Engineer: The target is a helix-turn-helix transcriptional regulator from Escherichia coli. Its site mixes long, charged side chains with hydrophobic ones, many on loops. How can an antibody Fv cover the greasy parts while satisfying the charges?

The target sequence is: MNTNPNILTIREVAELTGISVGSIRRYIGKPDTNLFPMPFTERGKKLLWHRHEIEEWMNRPRGERLK

The starting heavy and light variable domains are: VH: QVQLQESGPGLVKPSETLSLTCTVSGGSISSGKYQWGWIRQPPGKGLEWIGSIYYSGRTFYNPSLKSRVTISVDTSKNQFSLKMNSMTAADTAVYYCARAGIYVSDNDNDYLSFYAAYWGQGTLVTVSS VL: QSALTQPPSVSGAPGQRVAISCTGSSANIGGGYVVHWYQQLPRTAPKLLIYGNDKRPSGVPDRFSGSQSGTSASLVITGLQPEDEADYFCQSNDDNSPGDVFGTGTKVTVL

Predicted complex (target, then binder):
Amino acid sequence: MNTNPNILTIREVAELTGISVGSIRRYIGKPDTNLFPMPFTERGKKLLWHRHEIEEWMNRPRGERLK
Amino acid sequence: QVQLQESGPGLVKPSETLSLTCTVSGGSISSGKYQWGWIRQPPGKGLEWIGSIYYSGRTFYNPSLKSRVTISVDTSKNQFSLKMNSMTAADTAVYYCARAGIYVSDNDNDYLSFYAAYWGQGTLVTVSS
Amino acid sequence: QSALTQPPSVSGAPGQRVAISCTGSSANIGGGYVVHWYQQLPRTAPKLLIYGNDKRPSGVPDRFSGSQSGTSASLVITGLQPEDEADYFCQSNDDNSPGDVFGTGTKVTVL
């Protein structure tokens, strides 16, 4: 019943940011090359993000978000 | 390039606490958002993952060891540490620190798989009886 | 039996091909998790050899290759060299734990 709107799946992150799922996967696999937020989930299958971290990242100046 | 070096006592008495530190050079723990881990290997035996930590202090532990393991990070010293309580002879092993690399699933399973991309040289810890 | 099973030893002459199996279950490799491989030369730390089933880090020769099928993975060494004499370990994820699962290890002997 309760889907927490402050917890985002990779597809919801893609919808919110306009960044493809494929690009999100590349960013989190090379965290020394970009500032994209890492998922917070336990080591396991489901990738989840806090909405506030994605929104904070989206509010950065354009040249400071990615390489 | 990232280099890791373990330090700490090589001998621990039974029931006492092991304390090890890993010093990182050639890179920063607070940059890149990688996991930093501990792995051990009993003499002549296989590898066992102990746990890992992000620069933020967030930790992940091997469930079989979790009750007696604490991993911590000091970003100002570029170090992370292992404490393991209640040591026994079964805990005699070479202890390695490592920086994890990340494999990201490219299918619907949506997972991260971590591998030890960089390893320290290891330190033998003997639990004397 | 939650560990990944490897043969204890394999051997080959210089120039030959050897293969090392890594057998898991539906909870790890068979659940779609990738396999990583490490080489451990005598009295040294392990070194990453293969990650993500089949990817070689920089500096690893192309005579090392990996693959995965079903509940198993395989590391193949072609053109076997004396310096390949080492222990080899596989690693994967497990559904029942946030922890890594390592293989039992295989000693490669060069004859």

Analyst: Every structure and binding effect here is computed, not measured. Numbering runs sequentially along each chain. Initially, heavy CDR-H1 meets target P31, D32 and M38, CDR-H3 reaches target R25, I28 and L47, and both chains surround target R43.

Engineer: The first round combines heavy R58H, heavy V104F and light P98Q. R58 lies against target F40 and hydrogen-bonds to its backbone, V104 contacts target R25 and I28, and P98 grazes target R43. True or false: variant and starting design bind about equally?

Analyst: False; predicted binding is far worse. No reliable pose emerges, so I cannot single out a culprit. The starting design remains the running best.

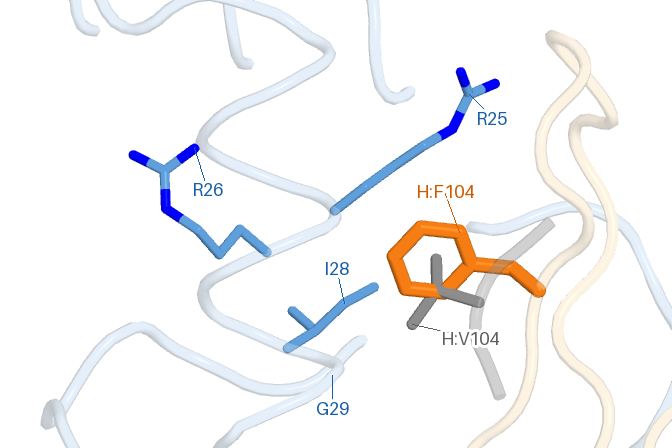
Heavy V104F near target R25, R26, I28 and G29, with the old side chain gray, the new one orange and target residues blue. Dashes in these pictures mark polar contacts in a single prediction; the description keeps to bonds found in a majority of the models.

Engineer: Good or bad for binding: heavy F60W with heavy Y111M? F60, in CDR-H2, rests on target E42 and R43; Y111, in CDR-H3, brushes target G44, K45 and L47.

Analyst: Very bad, by prediction, and the placement becomes uncertain. Tryptophan may be too bulky there, but the two substitutions are not separated.

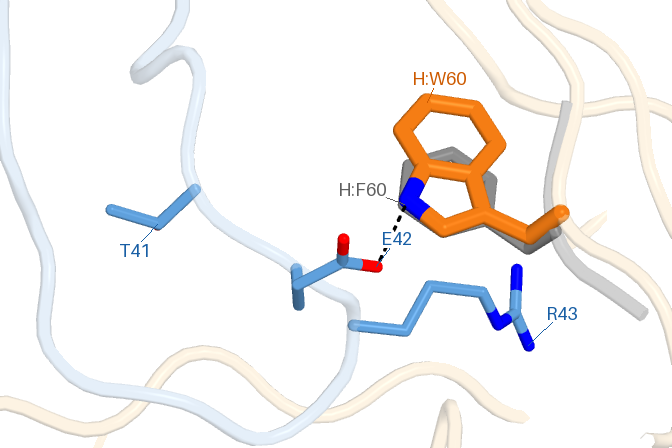
Heavy F60W beside target T41, E42 and R43.

Engineer: Do heavy G32N, F60I and V104I strengthen binding? G32 skims target P31 and D32, while F60 and V104 have their original contacts.

Analyst: No, predicted binding weakens. N32 skims only D32, I104 keeps valine's partners, and I60 has no lasting contact. Despite gains elsewhere, heavy Q35 and W49 lose target R43. The ring at heavy 60 may help organise that region, though any of the three could be responsible.

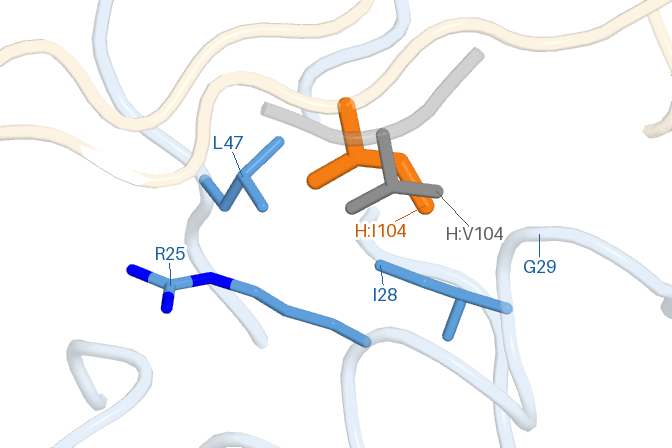
Heavy V104I with target R25, I28, G29 and L47.

Engineer: Could you say whether light Y33F is favourable? This CDR-L1 tyrosine has no persistent target contact.

Analyst: Yes, it is predicted to be favourable, and becomes the running best. F33 settles against target G44, where the absence of a side chain lets a ring approach the backbone. Heavy K33 gains target L35, and heavy R58 forms a salt bridge with target E53. I infer a modest reseating of the interface; why removing the hydroxyl would cause it is unclear.

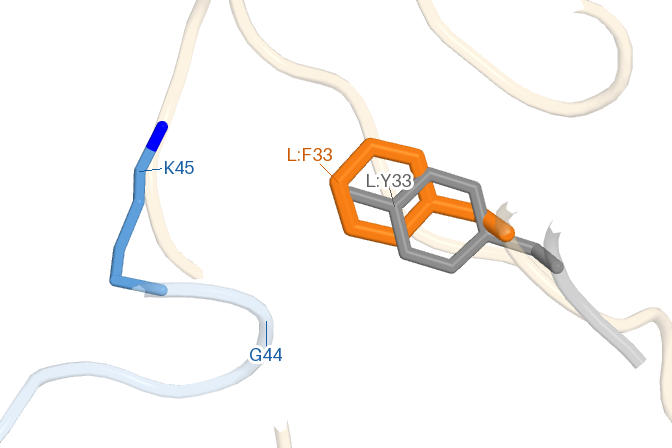
Light Y33F near target G44 and K45.

Engineer: Evaluate heavy I102H with L112F, both in CDR-H3. I102 touches target P31. L112 nestles among target I28, P39 and L47, with a backbone hydrogen bond to G44.

Analyst: Predicted affinity falls sharply. H102 loses steady contact, F112 gives up P39, and heavy Y34 loses its contact with target P31 and its hydrogen bond to D32. Aliphatic side chains may fit these hydrophobic surfaces better than rings. We keep the running best.

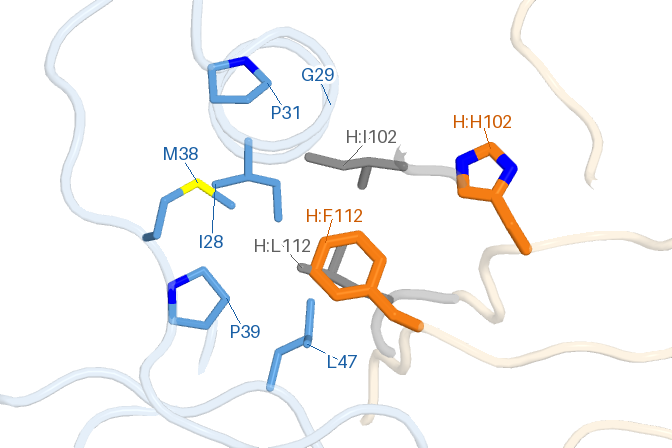
Heavy L112F and I102H among target I28, G29, P31, M38, P39 and L47.

Engineer: Take heavy K33Y with L112V. K33, in CDR-H1, hydrogen-bonds to the backbone of target P31, N34 and F36 and leans on L35 and M38; L112 sits as before. True or false: this matches the running best?

Analyst: False; modelled binding is much weaker. Y33 retains only M38. V112 keeps L47 but trades I28 and P39 for target E42 and R43. Lysine's flexible amine probably suits the loop's carbonyls, and valine may be too short for the hydrophobic patch.

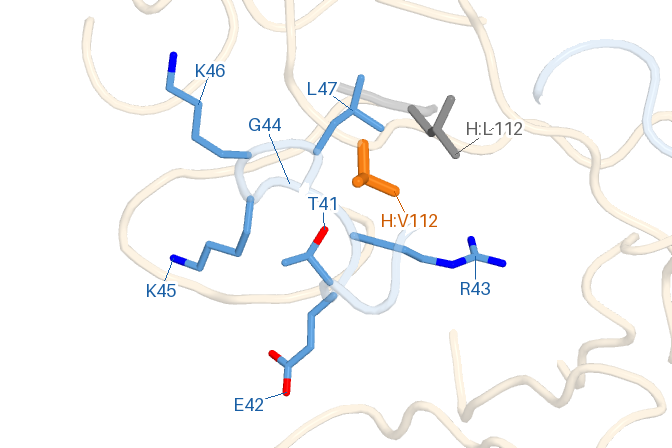
Heavy L112V alongside target T41 through L47.

Engineer: Good or bad: heavy D110W with L112F? D110 forms a salt bridge with target R25 and contacts L47, including a backbone hydrogen bond. L112 again starts against I28, P39 and L47.

Analyst: Bad, by a wide predicted margin. W110 spreads over target I10, V21, R25 and L47, and F112 adds M38. However, the R25 salt bridge, the bond from heavy 112 to G44 and the heavy R58 bridge to E53 disappear. Extra hydrophobic contact apparently fails to compensate.

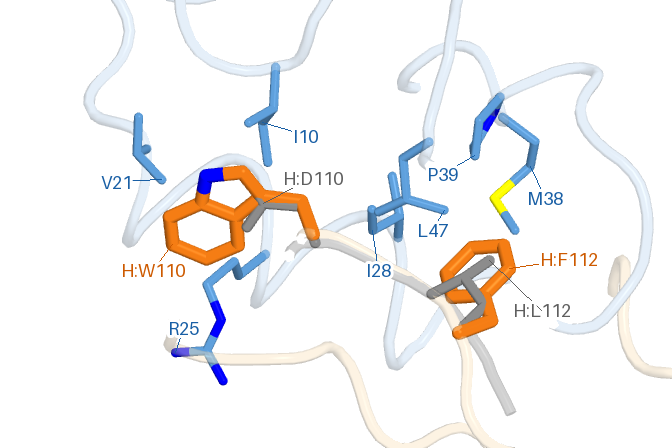
Heavy D110W and L112F with target I10, V21, R25, I28, M38, P39 and L47.

Engineer: Do heavy Y34N, D108E and F114Q improve on the running best? Y34 covers target P31 and D32 and hydrogen-bonds to the latter, D108 grazes target R11, and F114 lies against target R43.

Analyst: No, predicted binding weakens greatly, with no trustworthy pose. Exchanging two contacting rings for amides may remove important surface, but individual effects are unresolved.

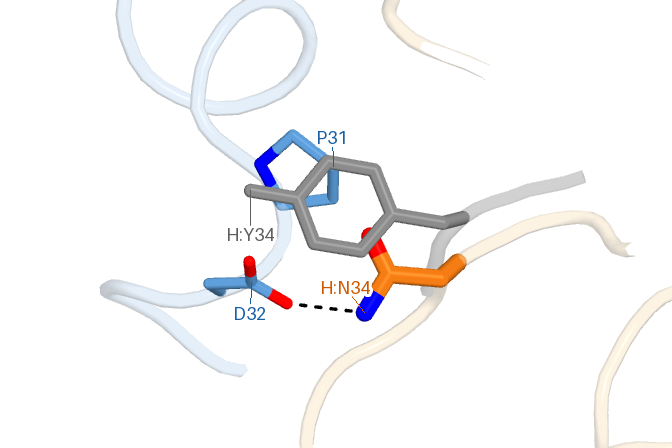
Heavy Y34N beside target P31 and D32.

Engineer: Are heavy S56N, heavy Y111G and light F33Y favourable together? S56, in CDR-H2, makes no steady contact; Y111 and F33 both touch target G44.

Analyst: Yes, the prediction is favourable, and all three enter the running best. N56 stays uninvolved, G111 lightly meets target G44, K45 and L47, and the restored tyrosine now touches G44. Light D94 gains a backbone hydrogen bond to K45, while heavy D110 loses its R25 salt bridge, so that bridge seems dispensable here. Glycine may let CDR-H3 relax, but nothing isolates its contribution.

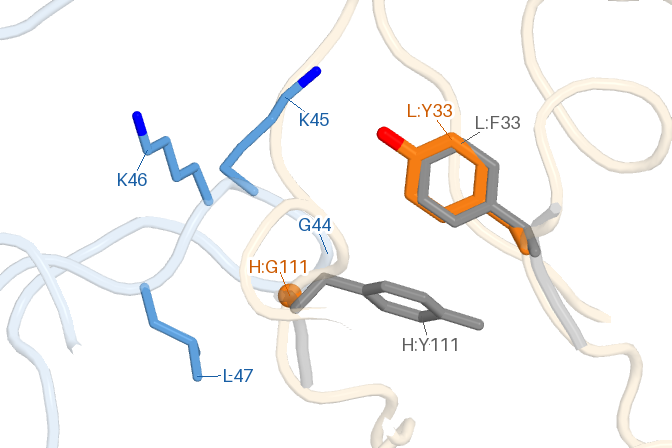
Heavy Y111G and light F33Y near target G44, K45, K46 and L47.

Engineer: Evaluate heavy F114W alone. This CDR-H3 phenylalanine sits against target R43.

Analyst: Computed affinity drops steeply, although W114 keeps R43 and adds target M38. The contacts do not explain the loss; the larger ring may strain its surroundings.

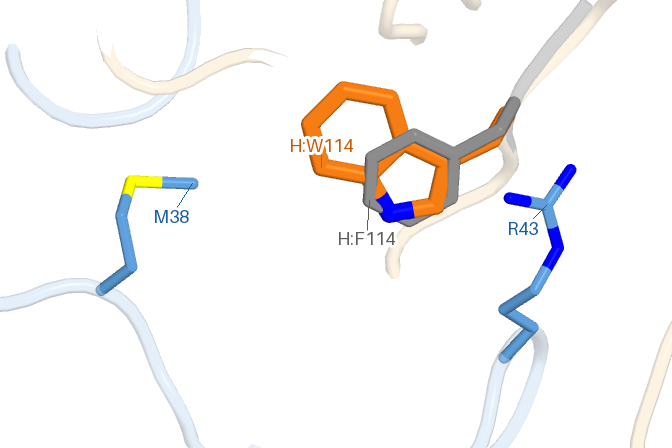
Heavy F114W with target M38 and R43.

Engineer: Heavy F114L puts leucine in place of that same ring against R43. True or false: binding stays about level?

Analyst: False; it is predicted to be far worse, and no dependable pose remains. Considering both replacements, I infer that this spot wants a flat aromatic face of phenylalanine's size, which suits an arginine neighbour.

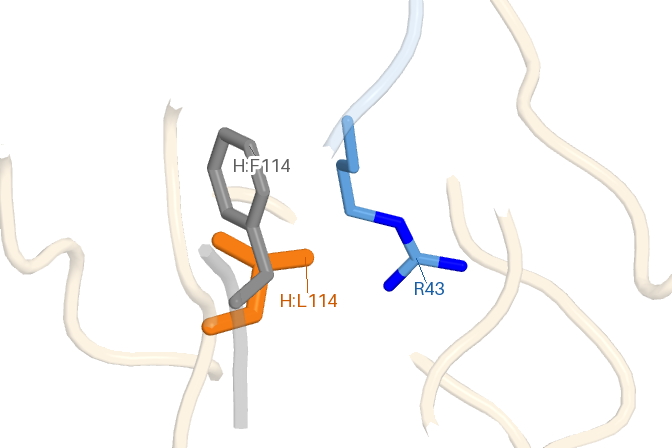
Heavy F114L beside target R43.

Engineer: Good or bad: heavy D106L? This CDR-H3 aspartate hydrogen-bonds to target R25 through its own backbone.

Analyst: Strongly bad in the prediction. L106 preserves that bond, so the contacts offer no explanation. Aspartate may support the loop's shape or complement the nearby positive charge.

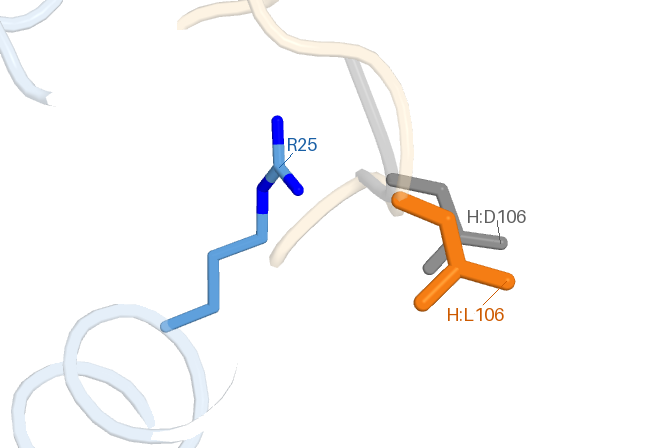
Heavy D106L near target R25.

Engineer: Do heavy S52E, R58G and N107R give stronger binding? S52 hydrogen-bonds to target R43, R58 contacts target F40 and pairs with E53, and N107 brushes target R25.

Analyst: No, expected binding is far weaker, and the complex cannot be placed confidently. Glycine cannot supply arginine's contacts, glutamate may crowd R43, and R107 may repel R25. Any could contribute.

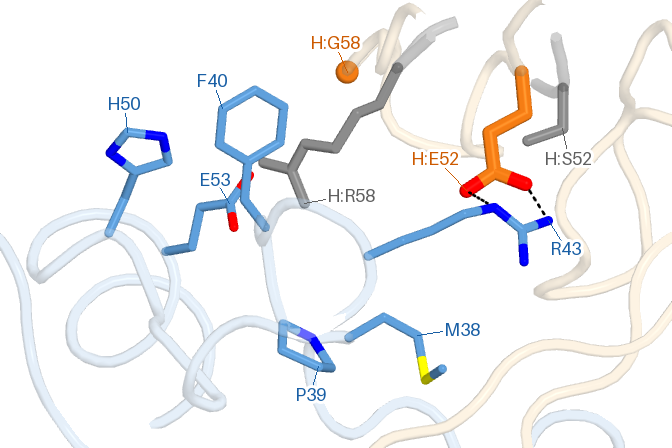
Heavy R58G and S52E with target M38, P39, F40, R43, H50 and E53.

Engineer: Could you say whether heavy G111T with light P98K is favourable? G111 skims target G44, K45 and L47; P98, in CDR-L3, rests on target E42.

Analyst: No, it is predicted to be highly unfavourable, without a credible pose. Glycine and proline both have unusual backbone preferences, so either substitution might distort its loop.

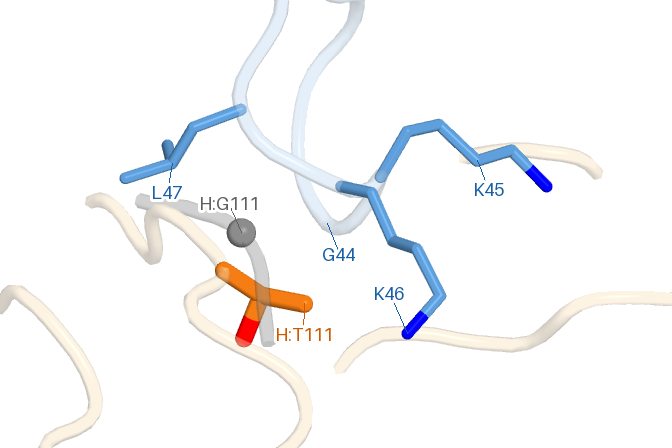
Heavy G111T near target G44, K45, K46 and L47.

Engineer: Evaluate heavy Y61L with D108M. Y61 just reaches target E42, and D108 grazes target I10, R11 and R25.

Analyst: Predicted affinity decreases greatly, and the pose is unresolved. Such faint contacts explain little, though losing an acid near two arginines might matter. The running best stands.

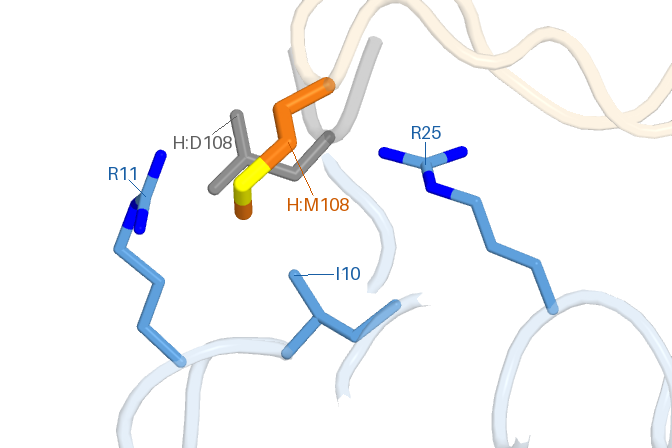
Heavy D108M near target I10, R11 and R25.

Engineer: Consider light G31A with Y33H, both in CDR-L1. G31 has no steady contact, and Y33 touches target G44. True or false: this binds about as well as the running best?

Analyst: False; predicted binding is better, so both are kept. A31 remains off the target, and H33 keeps G44. Hydrogen bonds from heavy S52 to target R43 and light D94 to target K45 vanish, so the contacts do not account for the gain. A smaller ring or a stiffer loop may help.

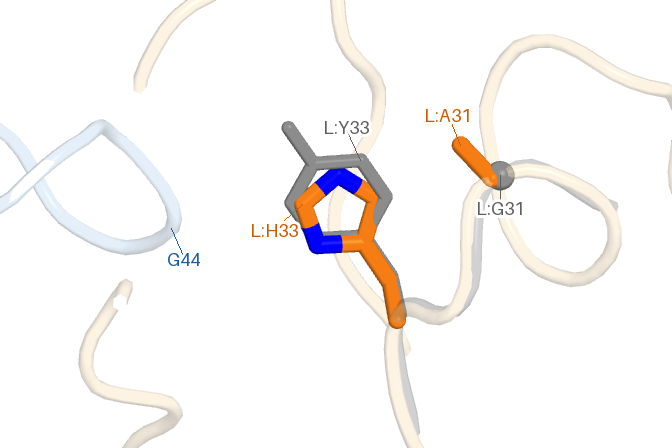
Light Y33H and G31A with target G44.

Engineer: Which design is best overall?

Analyst: That one, carrying heavy S56N and Y111G with light G31A and Y33H. It is predicted to bind far better than the start, with a confidently modelled interface.

Its sequences are: VH: QVQLQESGPGLVKPSETLSLTCTVSGGSISSGKYQWGWIRQPPGKGLEWIGSIYYNGRTFYNPSLKSRVTISVDTSKNQFSLKMNSMTAADTAVYYCARAGIYVSDNDNDGLSFYAAYWGQGTLVTVSS VL: QSALTQPPSVSGAPGQRVAISCTGSSANIGAGHVVHWYQQLPRTAPKLLIYGNDKRPSGVPDRFSGSQSGTSASLVITGLQPEDEADYFCQSNDDNSPGDVFGTGTKVTVL

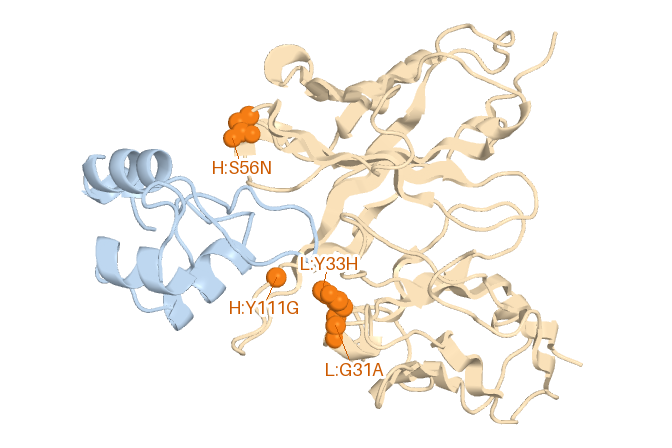
The whole final complex, with the target pale blue, the binder pale orange and side chains differing from the start as orange spheres.

Engineer: What does this target want from a binder?

Analyst: The predictions favour enclosing target R43 with phenylalanine at heavy 114, supported by heavy Q35, heavy W49 and the acidic light D100. They favour aliphatic heavy I102, V104 and L112 against target P31, I28, P39 and L47, with heavy Y34 over P31 and D32 and heavy F60 against F40 and E42. Heavy K33 supplies hydrogen bonds to a target loop's backbone, heavy R58 pairs with E53, and heavy D106 and D108 sit near R25 and R11. Many of these preferences rest on combined substitutions and are tentative.

The gains come around the edges, in designs with a ring at light 33 against target G44 and, later, glycine at heavy 111. The predictions argue against resizing the central hydrophobic side chains or making the CDR-H3 aspartates greasy, even when that adds contacts.